The target is the DUF7828 domain-containing protein from Photorhabdus khanii.

Target sequence: MHKTILQDVKLYMAFDSEDHYVMANKAEASGNSQWFCTDCHCPLKLRNDTAGEETWFEHAPDDETKKAQVTGCSHLLSEIRKRVFMME

Starting nanobody, numbered sequentially like the target: DVQLQESGGGSVQAGGSLTLSCTASGLNVNILAMGWYRQAPGKERELIATISSGAVAFYKDSVQGRFIITRDNTGDNTKSTVTLQMNRLKPEDTAVYYCNTRDPFTGERTWGQGTRVTVSS

The predicted pose of the binder on its target:
Amino acid sequence: MHKTILQDVKLYMAFDSEDHYVMANKAEASGNSQWFCTDCHCPLKLRNDTAGEETWFEHAPDDETKKAQVTGCSHLLSEIRKRVFMME
Amino acid sequence: DVQLQESGGGSVQAGGSLTLSCTASGLNVNILAMGWYRQAPGKERELIATISSGAVAFYKDSVQGRFIITRDNTGDNTKSTVTLQMNRLKPEDTAVYYCNTRDPFTGERTWGQGTRVTVSS
């Protein structure tokens, strides 16, 4: 089973609803619950690992139009290039 | 370094149209996100439209359907021009409009000087 690239791209910075940058490790304490991609402005969701030691944002497009649009995001394109050039 | 040149502002009656233009110059500017913000007197600057390096557009709800952002890059990746077509303008669109670039990986921003748009009733 192949995971979607959206779940594999971890973002550590986002815009909040007031257009301020927020680091993922400070996002929960910020009092905001809406975050957006620094490139494509797609909604993001906050994730952490099971141990709570790492926190990151993931793209969370909520319709098919946004899913298609996010494929042009620099963060996703960068990950695609990385995988192609690091093929083993 | 990235340099921004803005143009296209001015005064127009409600219902009219204006086109704003912004050219970013520098090395590899094609990888930057670009966008338009506006600031009305006494208010905070607000994002109104962005366009990713891959030409994916986002619009604030208040301008969706009226404003169109497009992007054109030179083949040598040293210039990127973003155009904001503003249609069916309303007095509440009156503001100083700022072009902006953003490095999507570092968060570094470059701001234009600002272009005044006045929409009279």

All structures and binding effects described here are computed predictions, and none comes from an experiment.

## Round 1: R109Q

Predicted binding by the R109Q variant trails that of the starting nanobody, which remains the template. The replacement removes a positive charge from CDR3. Neither design is placed reliably on the target, so contacts cannot explain the decline.

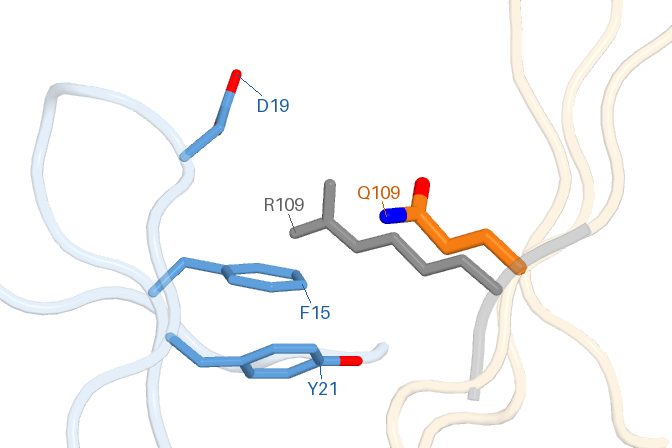
R109Q near target F15, D19 and Y21, with the old side chain in gray, the new one in orange and target residues in blue. Throughout, dashed lines are the polar contacts of just the one model drawn; the text goes by what most predictions agree on, which may be fewer bonds.

## Round 2: F105L and R109Q

In the F105L/R109Q variant, the modelled interaction with the target is weakened. CDR3 gives up an aromatic ring as well as the charge. Both poses are uncertain, the effect of F105L cannot be separated, and the template stays.

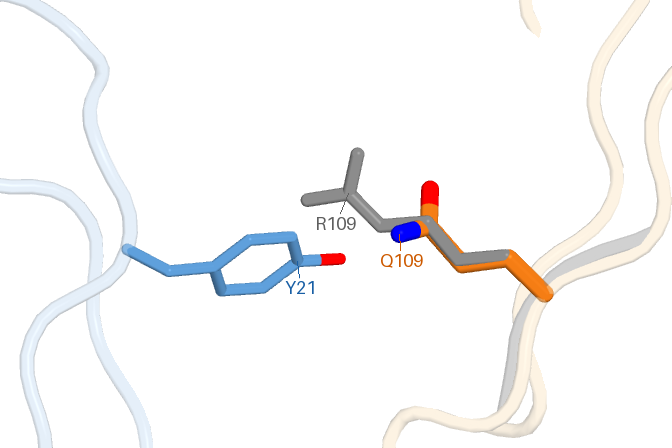
R109Q near target Y21, with the old binder laid onto the new pose.

## Round 3: G107A and R109Y

Scoring G107A with R109Y suggests poorer predicted binding. Alanine restricts the CDR3 backbone and tyrosine trades charge for a ring, but without a dependable pose neither can be tied to the result. Both are discarded.

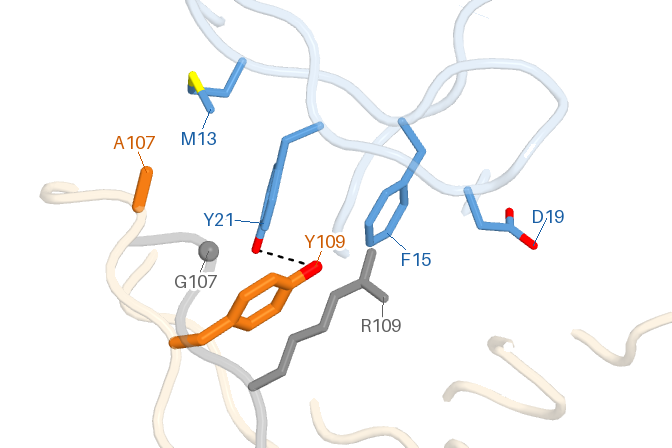
G107A and R109Y near target M13, F15, D19 and Y21.

## Round 4: A33V

The A33V variant is a keeper, predicted to bind the target better. The previously uncertain pose becomes defined, with V33 in CDR1 resting against target D39. A slightly larger, branched side chain plausibly fills space beside this target loop. The variant becomes the template.

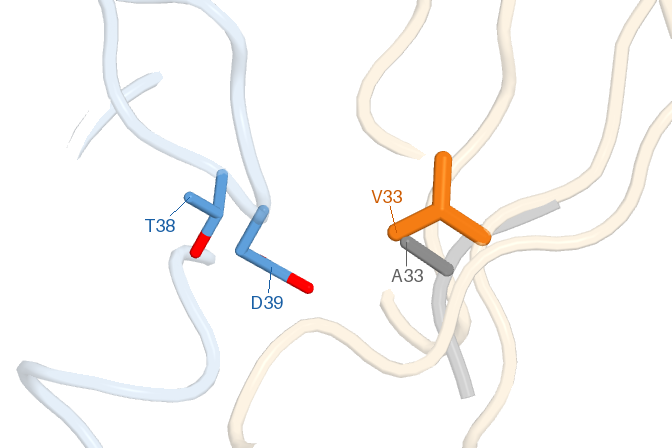
A33V beside target T38 and D39.

## Round 5: A57I, F105L and R109Q

Computed binding by the A57I/F105L/R109Q variant falls far behind that of the template. In the template, the backbone of A57 in CDR2 hydrogen-bonds to target Q69, and F105 lies against target S74 and H75. Binder R109 makes a salt bridge and a backbone hydrogen bond with target D19 and leans on target Y21.

The variant has no trustworthy pose. Losing the ring or the charge could contribute, as could added bulk at 57, but the causes cannot be separated. None is carried forward.

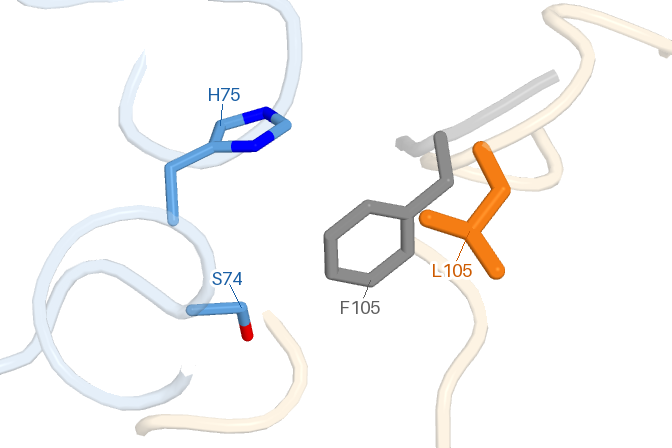
F105L near target S74 and H75, with the variant laid onto the earlier design's pose.

## Round 6: S52N

In the S52N variant, the predicted interaction is strengthened. S52 in CDR2 simply rests against target D39. Asparagine keeps that contact and adds hydrogen bonds to D39 and the backbone of target G72. Its longer amide seems to bridge the two sites, outweighing a lost contact between binder V56 and target C40. N52 joins the template.

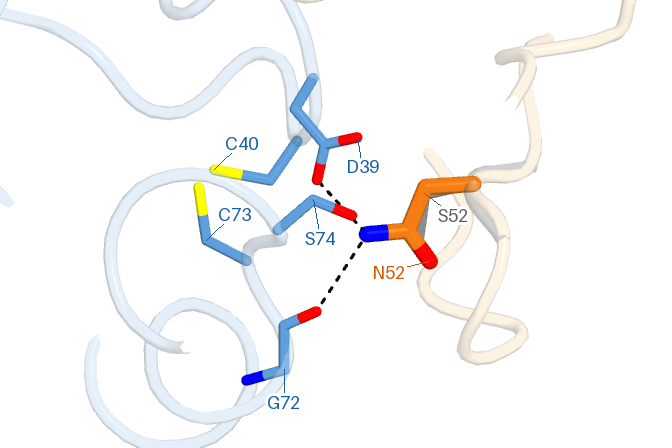
S52N among target D39, C40, G72, C73 and S74.

## Round 7: S53A

Scoring S53A suggests essentially unchanged binding in the model. S53 in CDR2 hydrogen-bonds to target S74, whereas alanine only grazes it. The bond apparently adds little, perhaps because water can satisfy the same groups. The template keeps serine.

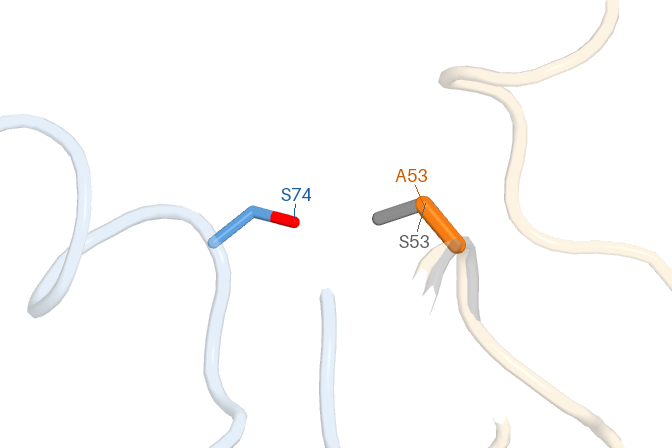
S53A beside target S74.

## Round 8: F58E

The F58E variant is dropped, with far worse predicted binding. The ring of F58 in CDR2 sits against target H41, and with glutamate the pose becomes unreliable. The likely cost is the loss of a broad aromatic face, possibly compounded by placing a negative charge near the loop carrying target D39.

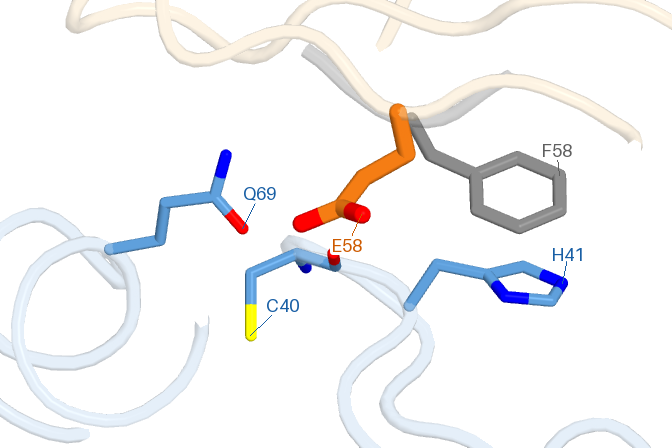
F58E near target C40, H41 and Q69, with the variant laid onto the earlier design's pose.

## Round 9: P104V

Predicted binding by the P104V variant trails the template's by a wide margin. P104 in CDR3 presses against target D39, with backbone hydrogen bonds to target T38 and H75. Valine is similar in size, yet yields no dependable pose. This suggests that proline's ring holds the loop in the shape those contacts need, and P104 stays.

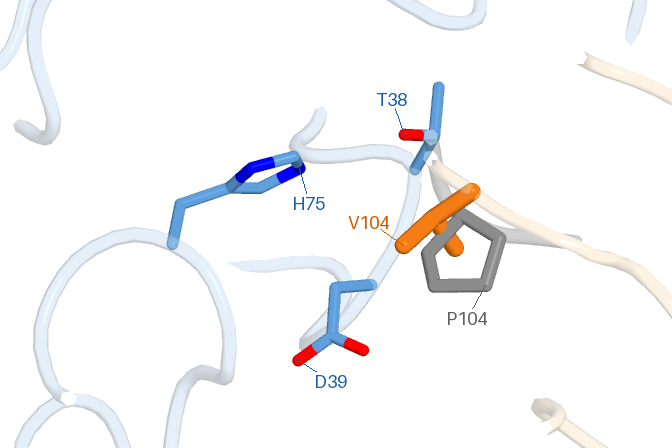
P104V near target T38, D39 and H75.

## Round 10: V33H and R102F

In the V33H/R102F variant, the modelled interaction is greatly weakened. In the template, V33 touches target D39, while R102 in CDR3 lies along target Y21 and hydrogen-bonds to the backbone of target T38. The variant cannot be placed reliably. Histidine may crowd D39, and phenylalanine has no side-chain donor for T38, so either could be responsible. Both are rejected.

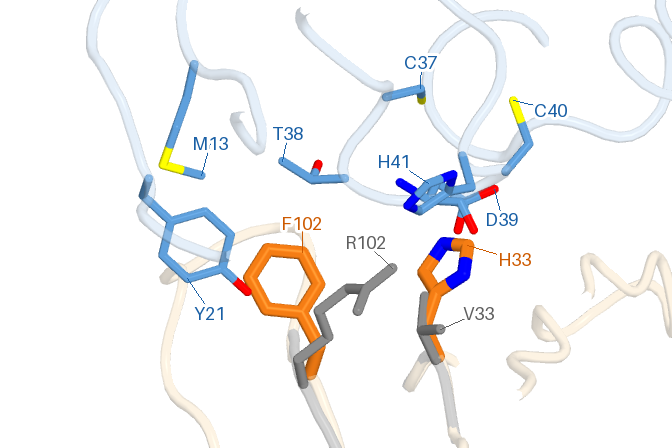
V33H and R102F near target Y21, T38 and D39, with the variant laid onto the earlier design's pose.

## Round 11: S53T

Scoring S53T suggests about the same predicted binding. Threonine retains a hydroxyl, but the hydrogen bond to target S74 gives way to a faint contact. As with alanine, losing that bond costs little. The template is unchanged.

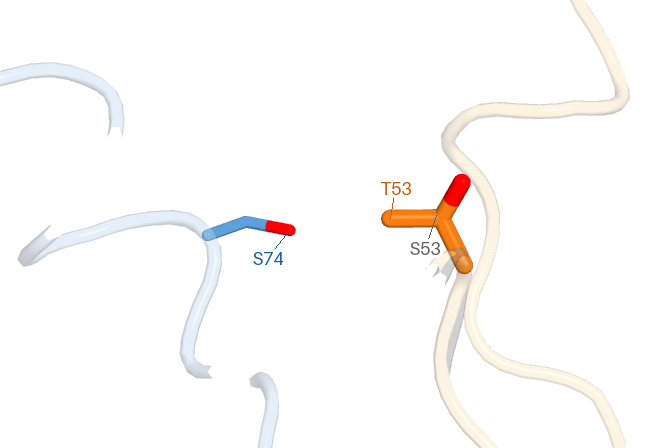
S53T beside target S74.

## Round 12: N52Y and P104Y

The N52Y/P104Y variant is another to drop, expected to bind far worse. It replaces the amide linking target D39 and G72, along with the proline that contacts target T38, D39 and H75. No convincing pose remains. Large rings may not fit around D39, though round 9 shows that losing proline can be costly by itself.

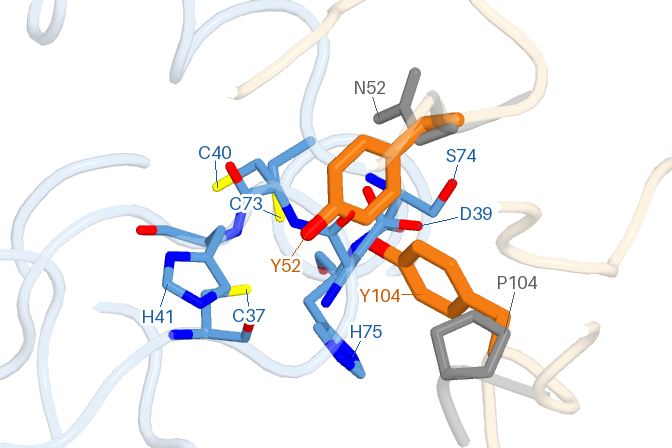
N52Y and P104Y near target D39, S74 and H75, with the variant laid onto the earlier design's pose.

## Round 13: G54N and F58Y

Computed binding by the G54N/F58Y variant surpasses that of the template. G54 in CDR2 has no consistent target contact, whereas N54 nestles against target G72 and hydrogen-bonds to its backbone. Y58 preserves the aromatic contact with target H41. The new bond is a plausible source of the gain, but neither replacement is tested alone. Both enter the template.

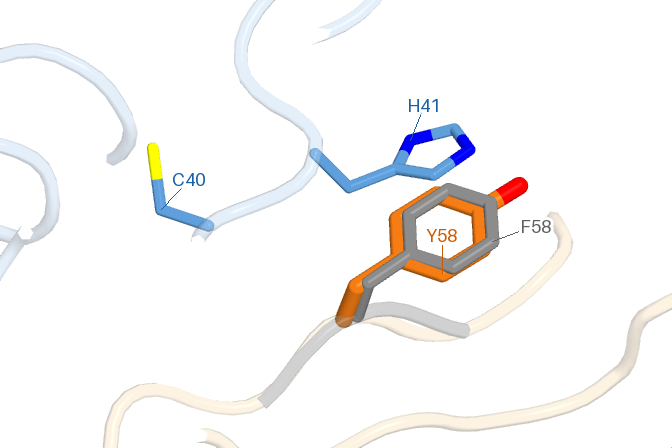
F58Y beside target C40 and H41.

## Round 14: N30G, G107F and R109Q

In the N30G/G107F/R109Q variant, the predicted interaction is strengthened. Position 30 in CDR1 makes no lasting contact before or after. G107 only brushes target M13 and Y21, while F107 settles against M13, a good nonpolar partner for a ring. Q109 gives up arginine's salt bridge with target D19 and contact with target F15, and merely skims Y21.

The wider interface shifts too. Binder E44 gains a hydrogen bond to target H20, and binder L47 and R102 gain contacts with target D19 and Y21, respectively. Binder Y37 loses its hydrogen bond and packing with D19, and P104 loses its backbone bond to target T38.

All three replacements enter the template, with the credit unresolved. R109Q is unfavorable alone in round 1, so it may be tolerated here rather than helpful.

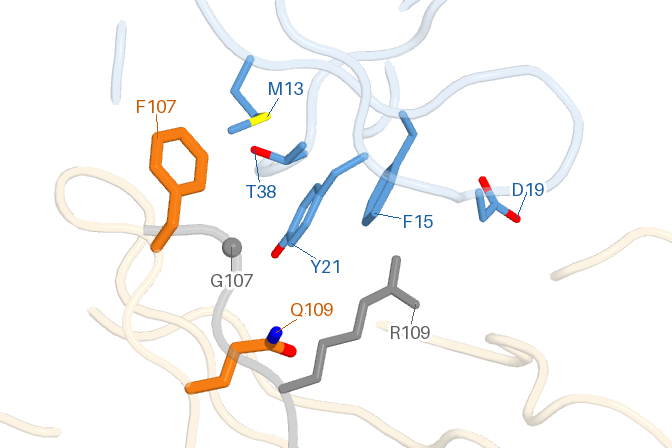
G107F and R109Q near target M13, F15, D19, Y21 and T38.

## Round 15: F107V

Scoring F107V suggests poorer binding in the model. Valine touches target Y21 and T38 but loses phenylalanine's contact with target M13. This supports the inference that reaching the methionine with a large nonpolar side chain is valuable. F107 stays.

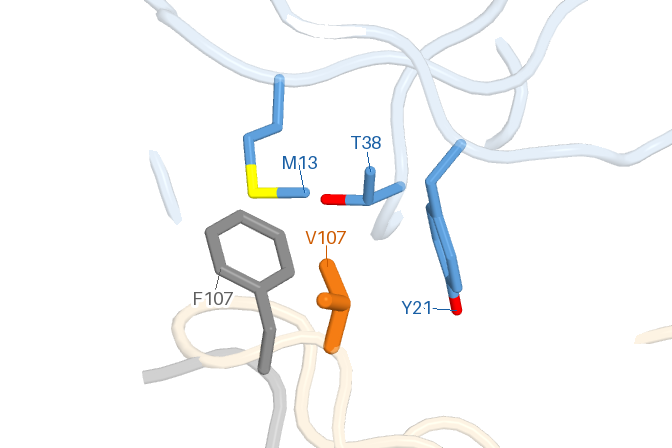
F107V near target M13, Y21 and T38.

## Round 16: V33R, P104H and F105L

The V33R/P104H/F105L variant is dropped, predicted to bind far worse. R33 keeps contact with target D39 and reaches target F15. H104 touches target D39, S74 and H75 but lacks proline's backbone bond to H75. L105 makes no sustained contact, whereas F105 covers target S74, H75 and S78.

Binder Y37 regains its hydrogen bond and packing with target D19, but the bonds from binder E44 to target H20 and binder R102 to target T38 disappear. The new contacts apparently cannot offset a disturbed CDR3, although no single replacement can be blamed.

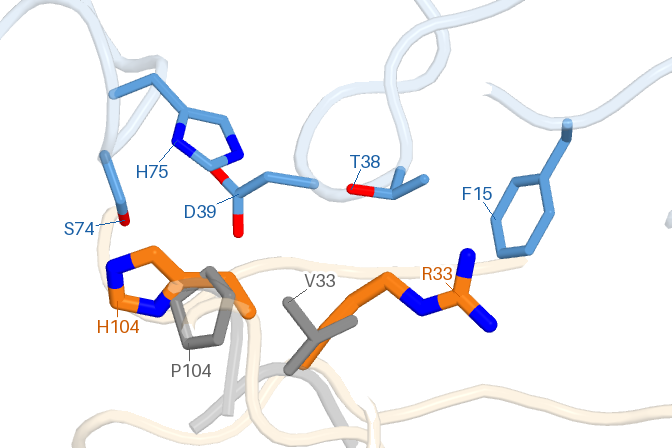
V33R and P104H near target F15, T38, D39, S74 and H75.

## Round 17: P104L

Predicted binding by the P104L variant lags far behind that of the template. Leucine contacts target T38 and D39 but loses the backbone bond to target H75. Binder N54 gains a hydrogen bond to target S74, yet neighboring F105 loses contact with S74 and H75, and binder E44 loses its bond to target H20. Proline again appears to organize the loop, here positioning F105, and it is retained.

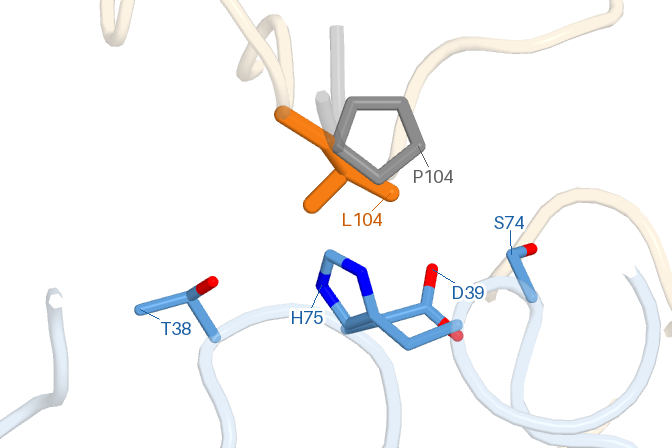
P104L near target T38, D39, S74 and H75.

## What the predictions favor

The best design comes from round 14 and carries N30G, A33V, S52N, G54N, F58Y, G107F and R109Q. It has a confidently modelled interface and far better predicted binding than the start.

Final sequence: DVQLQESGGGSVQAGGSLTLSCTASGLNVGILVMGWYRQAPGKERELIATINSNAVAYYKDSVQGRFIITRDNTGDNTKSTVTLQMNRLKPEDTAVYYCNTRDPFTFEQTWGQGTRVTVSS

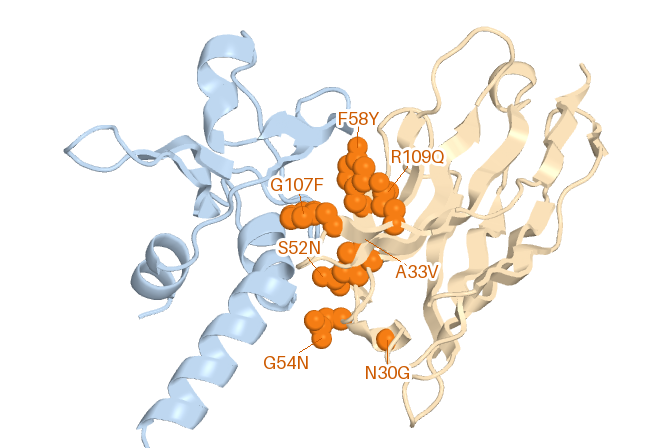
The final complex, with the target in pale blue, the binder in pale orange and side chains that differ from the start as orange spheres.

The predictions favor a close fit around target D39, supplied by valine at binder 33, asparagine at 52 and proline at 104. Each is supported by a single-replacement comparison. Asparagines at 52 and 54 both bond to the backbone of target G72, while binder V56 contacts target C40, Q69 and G72. Position 53 accepts serine, alanine or threonine.

Aromatic side chains suit the surrounding patches: binder 58 against target H41, 107 against target M13 and, on less direct evidence, 105 against the target helix bearing S74, H75 and S78. Binder R102 links target F15 and Y21 with the T38 backbone. The framework also takes part, with E44 bonding to target H20, L47 touching target F15 and D19, and K60 forming a salt bridge with D19.

The clearest things to avoid are replacing P104, putting glutamate at 58 and shrinking F107 to valine. Bulky residues at 33 or 52 and the loss of R102 or F105 also accompany poorer predicted binding, though only in combination with other replacements.